The target is the DNA-binding transcriptional regulator RstA from Enterobacteriaceae.

Target sequence: MNTIVFVEDDAEVGSLIAAYLAKHDMQVTVEPRGDQAEETILRENPDLVLLDIMLPGKDGMTICRDLRAKWSGPIVLLTSPR

Starting antibody Fv, with VH and VL each numbered sequentially: VH: QVQLVQSGAEVKKPGSSVKVSCKASGGTLNSLLYSWVRQAPGQGLEWMGSIITFIGETNYAQKFQGRVTITADESTSTAYMELSSLRSEDTAVYYCARRGFDKRHHWGQGTLVTVSS VL: DIQMTQSPSSVSASVGDRVTITCRASQGIGNYLNWYQQKPGKAPKLLIYAASYLQSGVPSRFSGSGSGTDFTLTISSLQPEDFATYYCQQATLQKTFGQGTKVEIK

Predicted starting complex, target first:
């Protein structure tokens, strides 16, 4: 089973995206706080991180930068579609 | 800069349906969530539901479950709210609100829907 | 549904006054609480999200506090443009608004 940590402070967005991903056999842990994201990601050791850039506490770019020194898994930053 | 323009005011009979549109324009559009909020004359705000546009997942207020349908068309940057089985109590201004991936919030100008015989 | 009760229903205050509005949830909602400002004939405007975070472009005289069930919006020094109705909203999955607080400047 693929595991995901989704860093997202909006409860509705977090829950709806997690429910969608669960339909595709992905187990999602939603972390609402940017300042706790690194700890949650290291503890959960997920197959993938989905990371909102604009978060209260610590922003997504800073989280990504700090995490890359400690964790090597894939990170997808939530930005505008291309 | 993003602007939301809603369809014009409507007068409806009880028992009918109304579909209000909300078109986003300007700049590079990157919507994540549309929400619909209504306000009856002289009353407070009431959330009706939301949609995440890229996946089509909806979340409806329990009060409106079964009567409201929220959709989005990414190709036209337009969200829609349809309310069926209209009653006089549904007379209100209906607002759309949009949240982008950048956490910016935009509101439409509101659409007055009047339900009367 | 989670009921949101605002207090007071209205307040009259002078320019420069500190204005405090409270909002109580019928059950715990963590920090999932928003504050909105609405002026007559206009759409609402988000002021505060996640109980205490100021939305971009909102003057720093606005602040929010609280968690769980009890929340407060404070305007530290009321300005003439702050005449409006203020709404709290619990922002869990079934979003509900408080009934509103009208702030009148005298």
């Amino acid at each position: 089973m693929n595991t995901i940590v989704f860093v997202e402070d909006d409860a509705e967005v977090g829950s709806l995206i997690a429910a969608y991903l669960a339909k595709h056999d992905m187990q999602v842990t939603v972390e609402p706080r940017g300042d706790q994201a690194e700890e949650t990601i290291l503890r959960e050791n997920p197959d993938l991180v989905l990371l909102d850039i604009m978060l209260p506490g610590k922003d997504g770019m800073t989280i990504c930068r700090d995490l890359r020194a400690k964790w090597s898994g894939p990170i997808v930053l939530l930005t505008s579609p291309r | 800069q993003v602007q939301l323009v809603q369809s014009g005011a409507e007068v409806k009979k009880p028992g009918s349906s109304v579909k209000v549109s909300c078109k986003a324009s300007g700049g590079t559009l990157n919507s994540l969530l549309y929400s619909w909020v209504r306000q009856a004359p002289g009353q407070g705000l009431e959330w009706m539901g939301s949609i995440i546009t890229f996946i089509g997942e909806t979340n409806y207020a329990q009060k409106f479950q079964g009567r409201v349908t929220i959709t989005a068309d990414e190709s036209t940057s337009t969200a829609y709210m349809e309310l069926s089985s209209l009653r006089s109590e549904d007379t209100a201004v209906y607002y759309c609100a949009r949240r982008g991936f950048d956490k910016r919030h935009h509101w439409g100008q509101g659409t007055l829907v009047t339900v009367s015989s | 549904d989670i009921q949101m009760t605002q207090s007071p229903s209205s307040v009259s205050a002078s320019v420069g006054d500190r204005v405090t509005i409270t909002c109580r949830a019928s059950q715990g909602i963590g920090n999932y609480l928003n504050w909105y400002q609405q002026k007559p004939g206009k759409a609402p405007k988000l002021l505060i999200y996640a109980a205490s975070y100021l939305q971009s472009g909102v003057p720093s005289r606005f602040s929010g506090s609280g968690s769980g069930t009890d929340f407060t919006l404070t305007i530290s020094s009321l300005q003439p443009e702050d005449f409006a109705t203020y709404y709290c909203q619990q922002a869990t999955l079934q979003k509900t608004f408080g009934q509103g607080t009208k702030v009148e400047i005298k």

Every structure and every effect on binding described here is a computed prediction, not a measurement.

## Mutant 1: VL Y32V + Y49L

Against the starting design, VL Y32V + Y49L is predicted to lose on binding. VL Tyr32, in CDR-L1, rests against the target's Ala11, a contact the shorter valine does not keep. VL framework position 49 makes no steady contact as tyrosine or leucine. Lost packing may contribute, but the swaps cannot be separated.

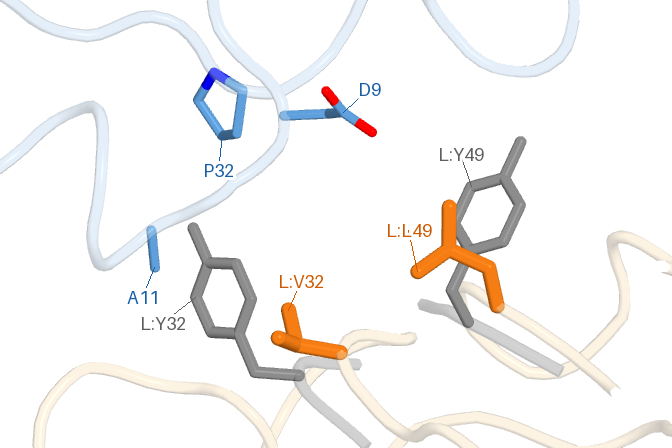
VL Y32V + Y49L near target Asp9, Ala11 and Pro32, with old side chains gray, new ones orange and target residues blue. Each close-up shows one of several predicted models, with close polar atoms joined by dashes; the text goes by what most predictions agree on, which may be fewer bonds.

## Mutant 2: VH E57A + VL Y53K

With VH E57A + VL Y53K in place, the binder is predicted to underperform the starting design. VH Glu57, in CDR-H2, lies along the target's Leu16 and Tyr20 and forms a salt bridge with Lys23. Alanine only grazes Leu16. In CDR-L2, lysine gives up the contact between VL Tyr53 and target Pro56. Both swaps remove packing, so either could be responsible.

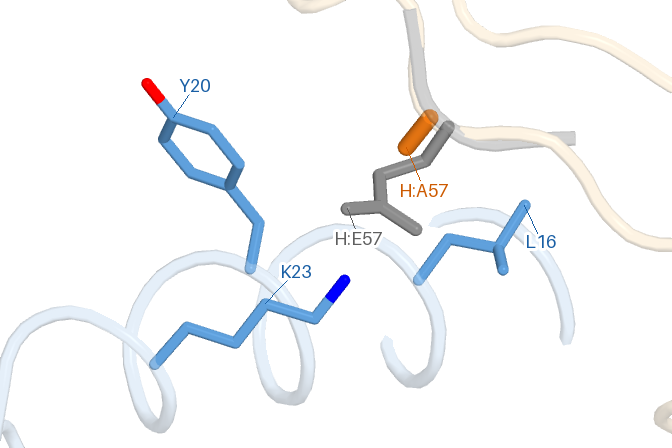
VH E57A beside target Leu16, Tyr20 and Lys23.

## Mutant 3: VH E57D + VL Y32F

The modelled binding of VH E57D + VL Y32F falls far below that of the starting design. Both swaps look conservative: aspartate keeps the charge on a shorter side chain, and phenylalanine keeps the ring without its hydroxyl. Yet the complex cannot be placed reliably, so there are no new contacts to explain the drop.

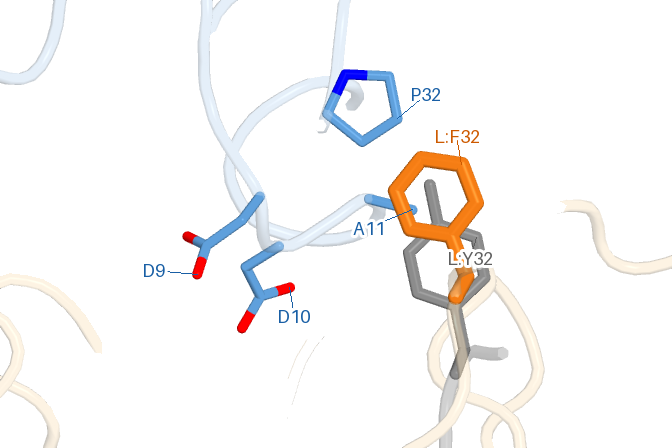
VL Y32F near target Asp9, Asp10, Ala11 and Pro32.

## Mutant 4: VH I52Q + I55F

Predicted affinity after VH I52Q + I55F is sharply reduced. These CDR-H2 isoleucines cover a hydrophobic face of a target helix: VH Ile52 meets Val13, Leu16 and Ile17, while VH Ile55 meets Ile17 and Tyr20. Glutamine loses Val13 and brings a polar amide to that face. Phenylalanine keeps its neighbours but adds bulk. Either may fit less well than isoleucine.

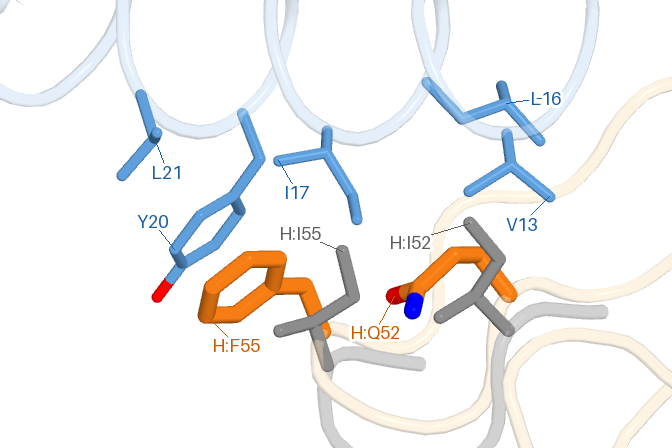
VH I52Q + I55F against target Val13, Leu16, Ile17 and Tyr20.

## Mutant 5: VH Y34I + F101W

VH Y34I + F101W is expected to improve affinity, and it becomes the current lead. VH position 34 has no steady target contact before or after. In CDR-H3, VH Trp101 sits on the target's Leu78 and Thr79, as phenylalanine did, but offers a larger ring. The backbone of VH Asp102 gains a hydrogen bond to target Ser80, and VH Asn30 now touches target Pro81. Tryptophan plausibly fills the site better, though Y34I could help indirectly.

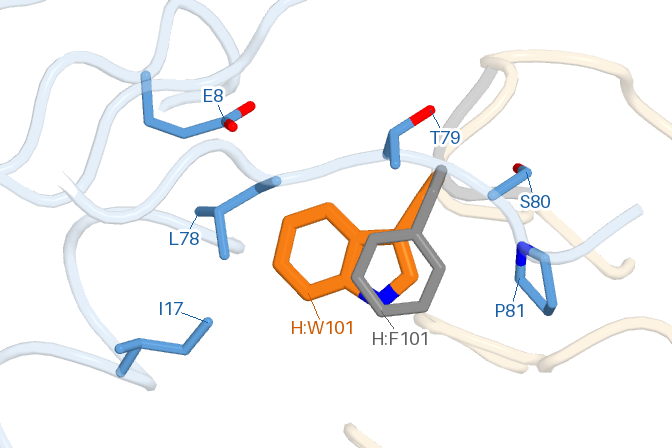
VH F101W near target Ile17, Leu78, Thr79 and Ser80.

## Mutant 6: VH S50N + K103Q

The model suggests that VH S50N + K103Q leaves affinity much lower than the current lead's. VH Ser50 normally hydrogen-bonds to target Glu12, and VH Lys103 forms salt bridges with the target's Glu8, Asp9 and Asp52. The mutant has no dependable binding pose. Removing a positive charge from that acidic cluster is a likely cause, although the larger asparagine may also interfere.

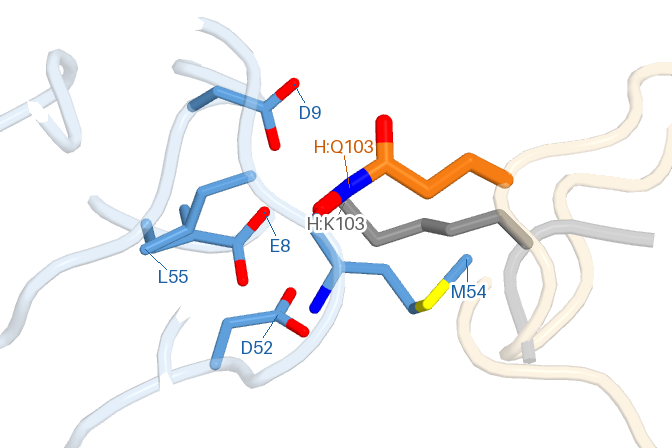
VH K103Q by target Glu8, Asp9, Asp52 and Met54.

## Mutant 7: VH W101S + VL Y49L

Against the current lead, VH W101S + VL Y49L is expected to lose by a wide margin. VH Ser101 hydrogen-bonds to the target backbone at Thr79 and Ser80 but gives up the ring's packing on Leu78 and Thr79. VL position 49 stays marginal. Elsewhere, VH Lys103 loses its hydrogen bond to the backbone of target Met54, and VH Arg104 approaches the like-charged target Arg82. New hydrogen bonds apparently do not make up for the missing ring.

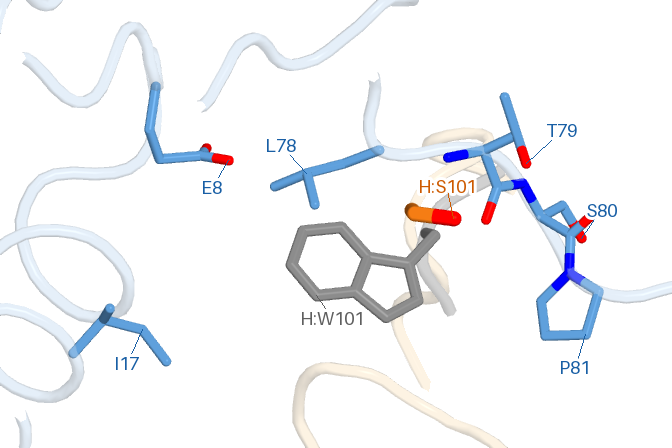
VH W101S near target Leu78, Thr79 and Ser80.

## Mutant 8: VH D102N + VL Y32D

With VH D102N + VL Y32D in place, the binder is predicted to roughly match the current lead, which is retained. VH Asn102 keeps the packing and hydrogen bond with target Ser80, as expected for a similarly shaped residue bonding through its backbone. VL Asp32 only brushes target Asp9 and Ala11, while VL Tyr53 gains a hydrogen bond to the backbone of target Gly57. The ring at VL 32 therefore seems dispensable in this combination.

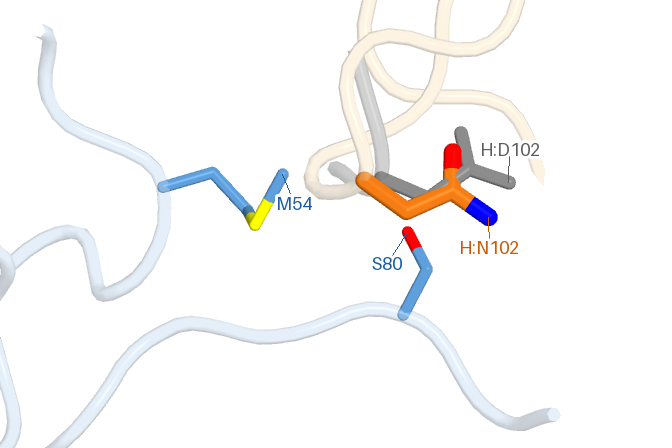
VH D102N beside target Met54 and Ser80.

## Mutant 9: VH L32F + I55Y

The predicted binding of VH L32F + I55Y falls well short of the current lead's. VH Phe32, in CDR-H1, keeps target Val13 and adds Ile17, and VH Tyr55 still meets Ile17 and Tyr20. However, VH Asn30, Arg99 and Trp101 lose their packing on target Pro81, Asp10 and Thr79, respectively. The extra bulk may shift neighbouring loops, which would also fit the earlier result with phenylalanine at VH 55.

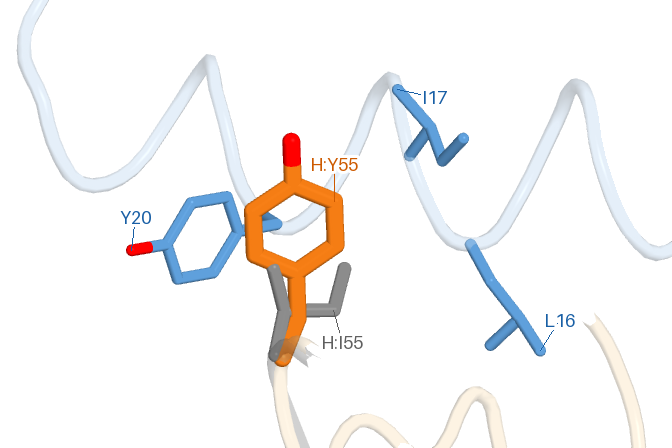
VH I55Y against target Leu16, Ile17 and Tyr20.

## Mutant 10: VH K103H + VL A91L

Computed affinity after VH K103H + VL A91L is greatly reduced. VH His103 still reaches target Asp52 and Met54, but lysine's salt bridges to Glu8, Asp9 and Asp52 disappear. VL Leu91, like the alanine before it, only skims the target. VH Arg99 picks up a salt bridge to target Asp52, while VH Asp102 loses its bond to Ser80. Shorter and mostly uncharged, histidine probably suits the acidic cluster poorly.

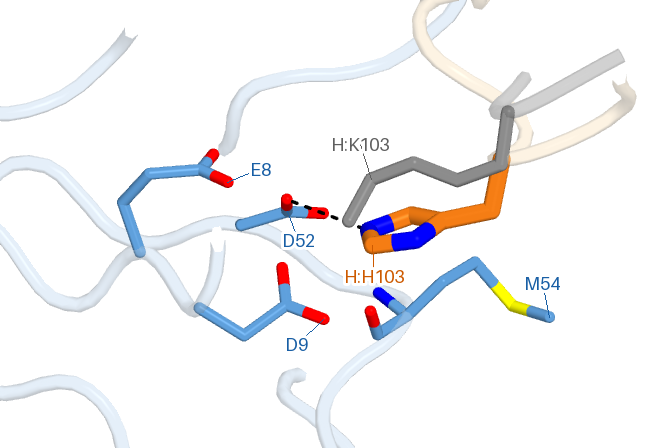
VH K103H by target Glu8, Asp9, Asp52 and Met54.

## Mutant 11: VH D102H + VL Y53L

VH D102H + VL Y53L is expected to compromise affinity. VH His102 packs against target Thr79 instead of Ser80 and hydrogen-bonds to the Ser80 backbone. VL Leu53 keeps tyrosine's contact with target Pro56, and VH Asn30 moves from target Pro81 to Ser80. These modest rearrangements do not clearly explain the loss.

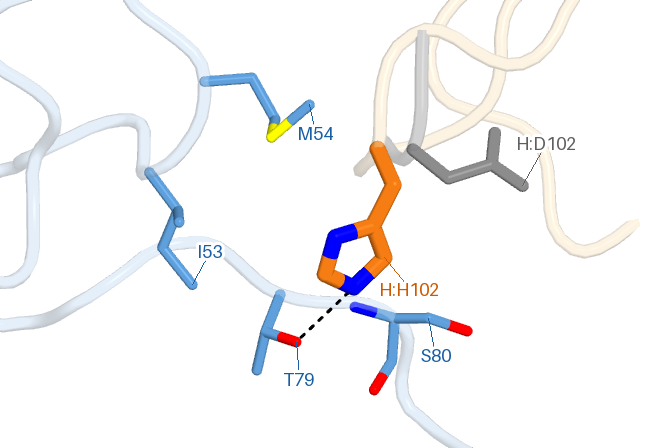
VH D102H near target Met54, Thr79 and Ser80.

## Mutant 12: VH E57M + K103R

The model suggests that VH E57M + K103R leaves affinity higher than before, making this the current lead. VH Met57 gives up the salt bridge to target Lys23 but lies across Leu16, Ala19 and Tyr20. Together with the alanine and aspartate results, this suggests that reach and packing matter more here than charge.

VH Arg103 preserves lysine's salt bridges and its contacts with target Met54, and its broad guanidinium group is well suited to clustered carboxylates. VL Tyr32 gains a hydrogen bond to the backbone of target Asp9, while VL Ala50 and Tyr53 pick up target Pro56 and Gly57, respectively. Either swap could account for the gain.

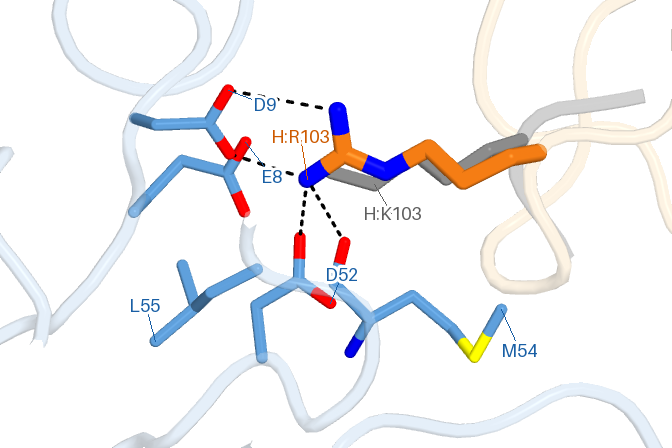
VH K103R by target Glu8, Asp9, Asp52 and Met54.

## Mutant 13: VH N30D + D102N

Against the current lead, VH N30D + D102N is predicted to bind less well. VH Asp30 trades packing on target Pro81 for a hydrogen bond to Ser80 and a salt bridge to Arg82. VH Asn102 leaves Ser80 and only brushes target Met54. VH Trp101, which in the current lead also reaches target Phe6, Val13 and Ile17, loses those contacts. D102N appeared in an earlier tie, so its effect may depend on whether the loop stays seated.

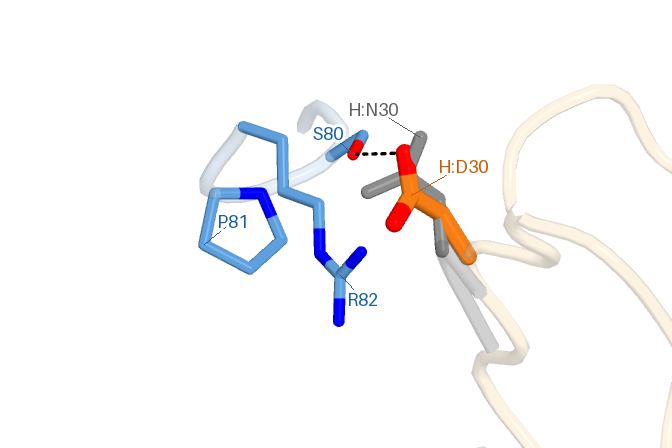
VH N30D near target Ser80, Pro81 and Arg82.

## Mutant 14: VH D102Q + VL Y32R

With VH D102Q + VL Y32R in place, the binder is predicted to underperform the current lead. VH Gln102 lets go of target Ser80, and VL Arg32 keeps target Ala11 but loses the bond to the Asp9 backbone. VH Trp101 again withdraws from target Phe6, Val13 and Ile17, while VH Arg99 gains salt bridges to Glu8 and Asp52. The repeated pattern suggests that VH Asp102 helps position the tryptophan.

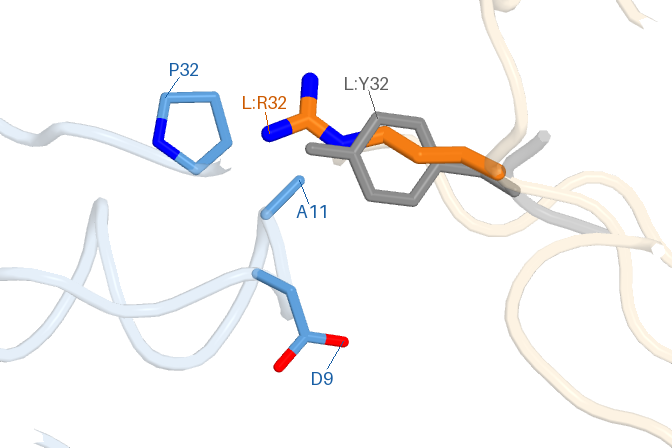
VL Y32R near target Asp9, Ala11 and Pro32.

## Mutant 15: VH W101F + R103K

The modelled binding of VH W101F + R103K, which restores both starting residues, trails the current lead's. VH Trp101 touches target Phe6, Val13, Ile17, Asp52, Leu78, Thr79 and Ser80, whereas phenylalanine keeps only Thr79. VH Lys103 has the same partners as arginine, but VL Tyr32 loses its bond to target Asp9 and VL Ala50 leaves Pro56. The result supports the tryptophan and arginine as a pair, with the smaller ring the most visible deficit.

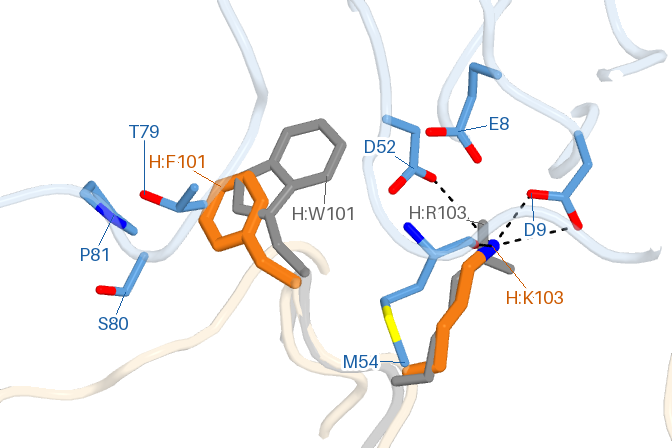
VH W101F + R103K near target Glu8, Asp9, Asp52, Met54 and Thr79.

## Mutant 16: VH N30D + H105Q

Predicted affinity after VH N30D + H105Q is essentially unchanged, and the current lead stays. VH Asp30 rests on target Pro81 just as asparagine does, and VH position 105 has no steady target contact either way. N30D thus looks tolerated, which points toward D102N as the costlier swap in mutant 13.

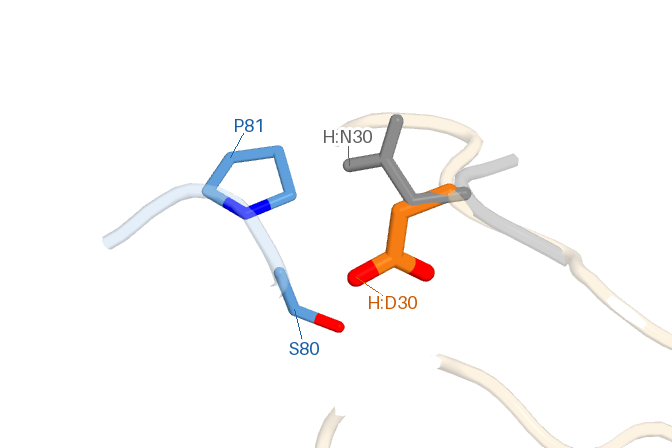
VH N30D beside target Ser80 and Pro81.

## What the predictions favor

The best design is mutant 12, carrying VH Y34I + E57M + F101W + K103R. It is predicted to bind far better than the starting design, with a confidently modelled interface.

Final sequence: VH: QVQLVQSGAEVKKPGSSVKVSCKASGGTLNSLLISWVRQAPGQGLEWMGSIITFIGMTNYAQKFQGRVTITADESTSTAYMELSSLRSEDTAVYYCARRGWDRRHHWGQGTLVTVSS VL: DIQMTQSPSSVSASVGDRVTITCRASQGIGNYLNWYQQKPGKAPKLLIYAASYLQSGVPSRFSGSGSGTDFTLTISSLQPEDFATYYCQQATLQKTFGQGTKVEIK

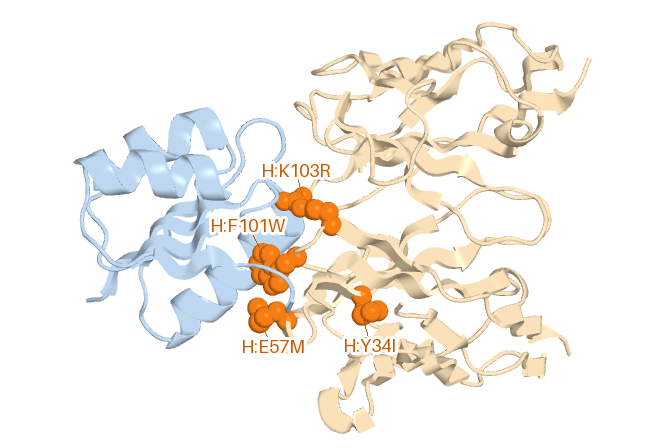
The whole final complex, with the target pale blue, the binder pale orange and side chains that differ from the start as orange spheres.

In CDR-H3, the predictions favor a long, positively charged side chain at VH 103 facing target Glu8, Asp9 and Asp52, with arginine in the best design. They favor tryptophan at VH 101, reaching from target Leu78 and Thr79 to Phe6, Val13 and Ile17. Aspartate is the safest choice at VH 102, beside target Ser80.

Along the target helix from Val13 to Tyr20, they favor aliphatic residues at VH 32, 52 and 55, and a long side chain such as methionine at VH 57. The best design also keeps polar partners for target Glu12 in VH Ser50, VH Asn59 and VL Lys95, along with tyrosines at VL 32 and 53 near target Ala11 and Pro56.

The changes to avoid are losing the charge at VH 103, shrinking VH 101 or 57, and putting aromatic rings or glutamine in place of the aliphatic residues on the helix. Each was tested alongside another swap, so these preferences are inferences from predicted patterns.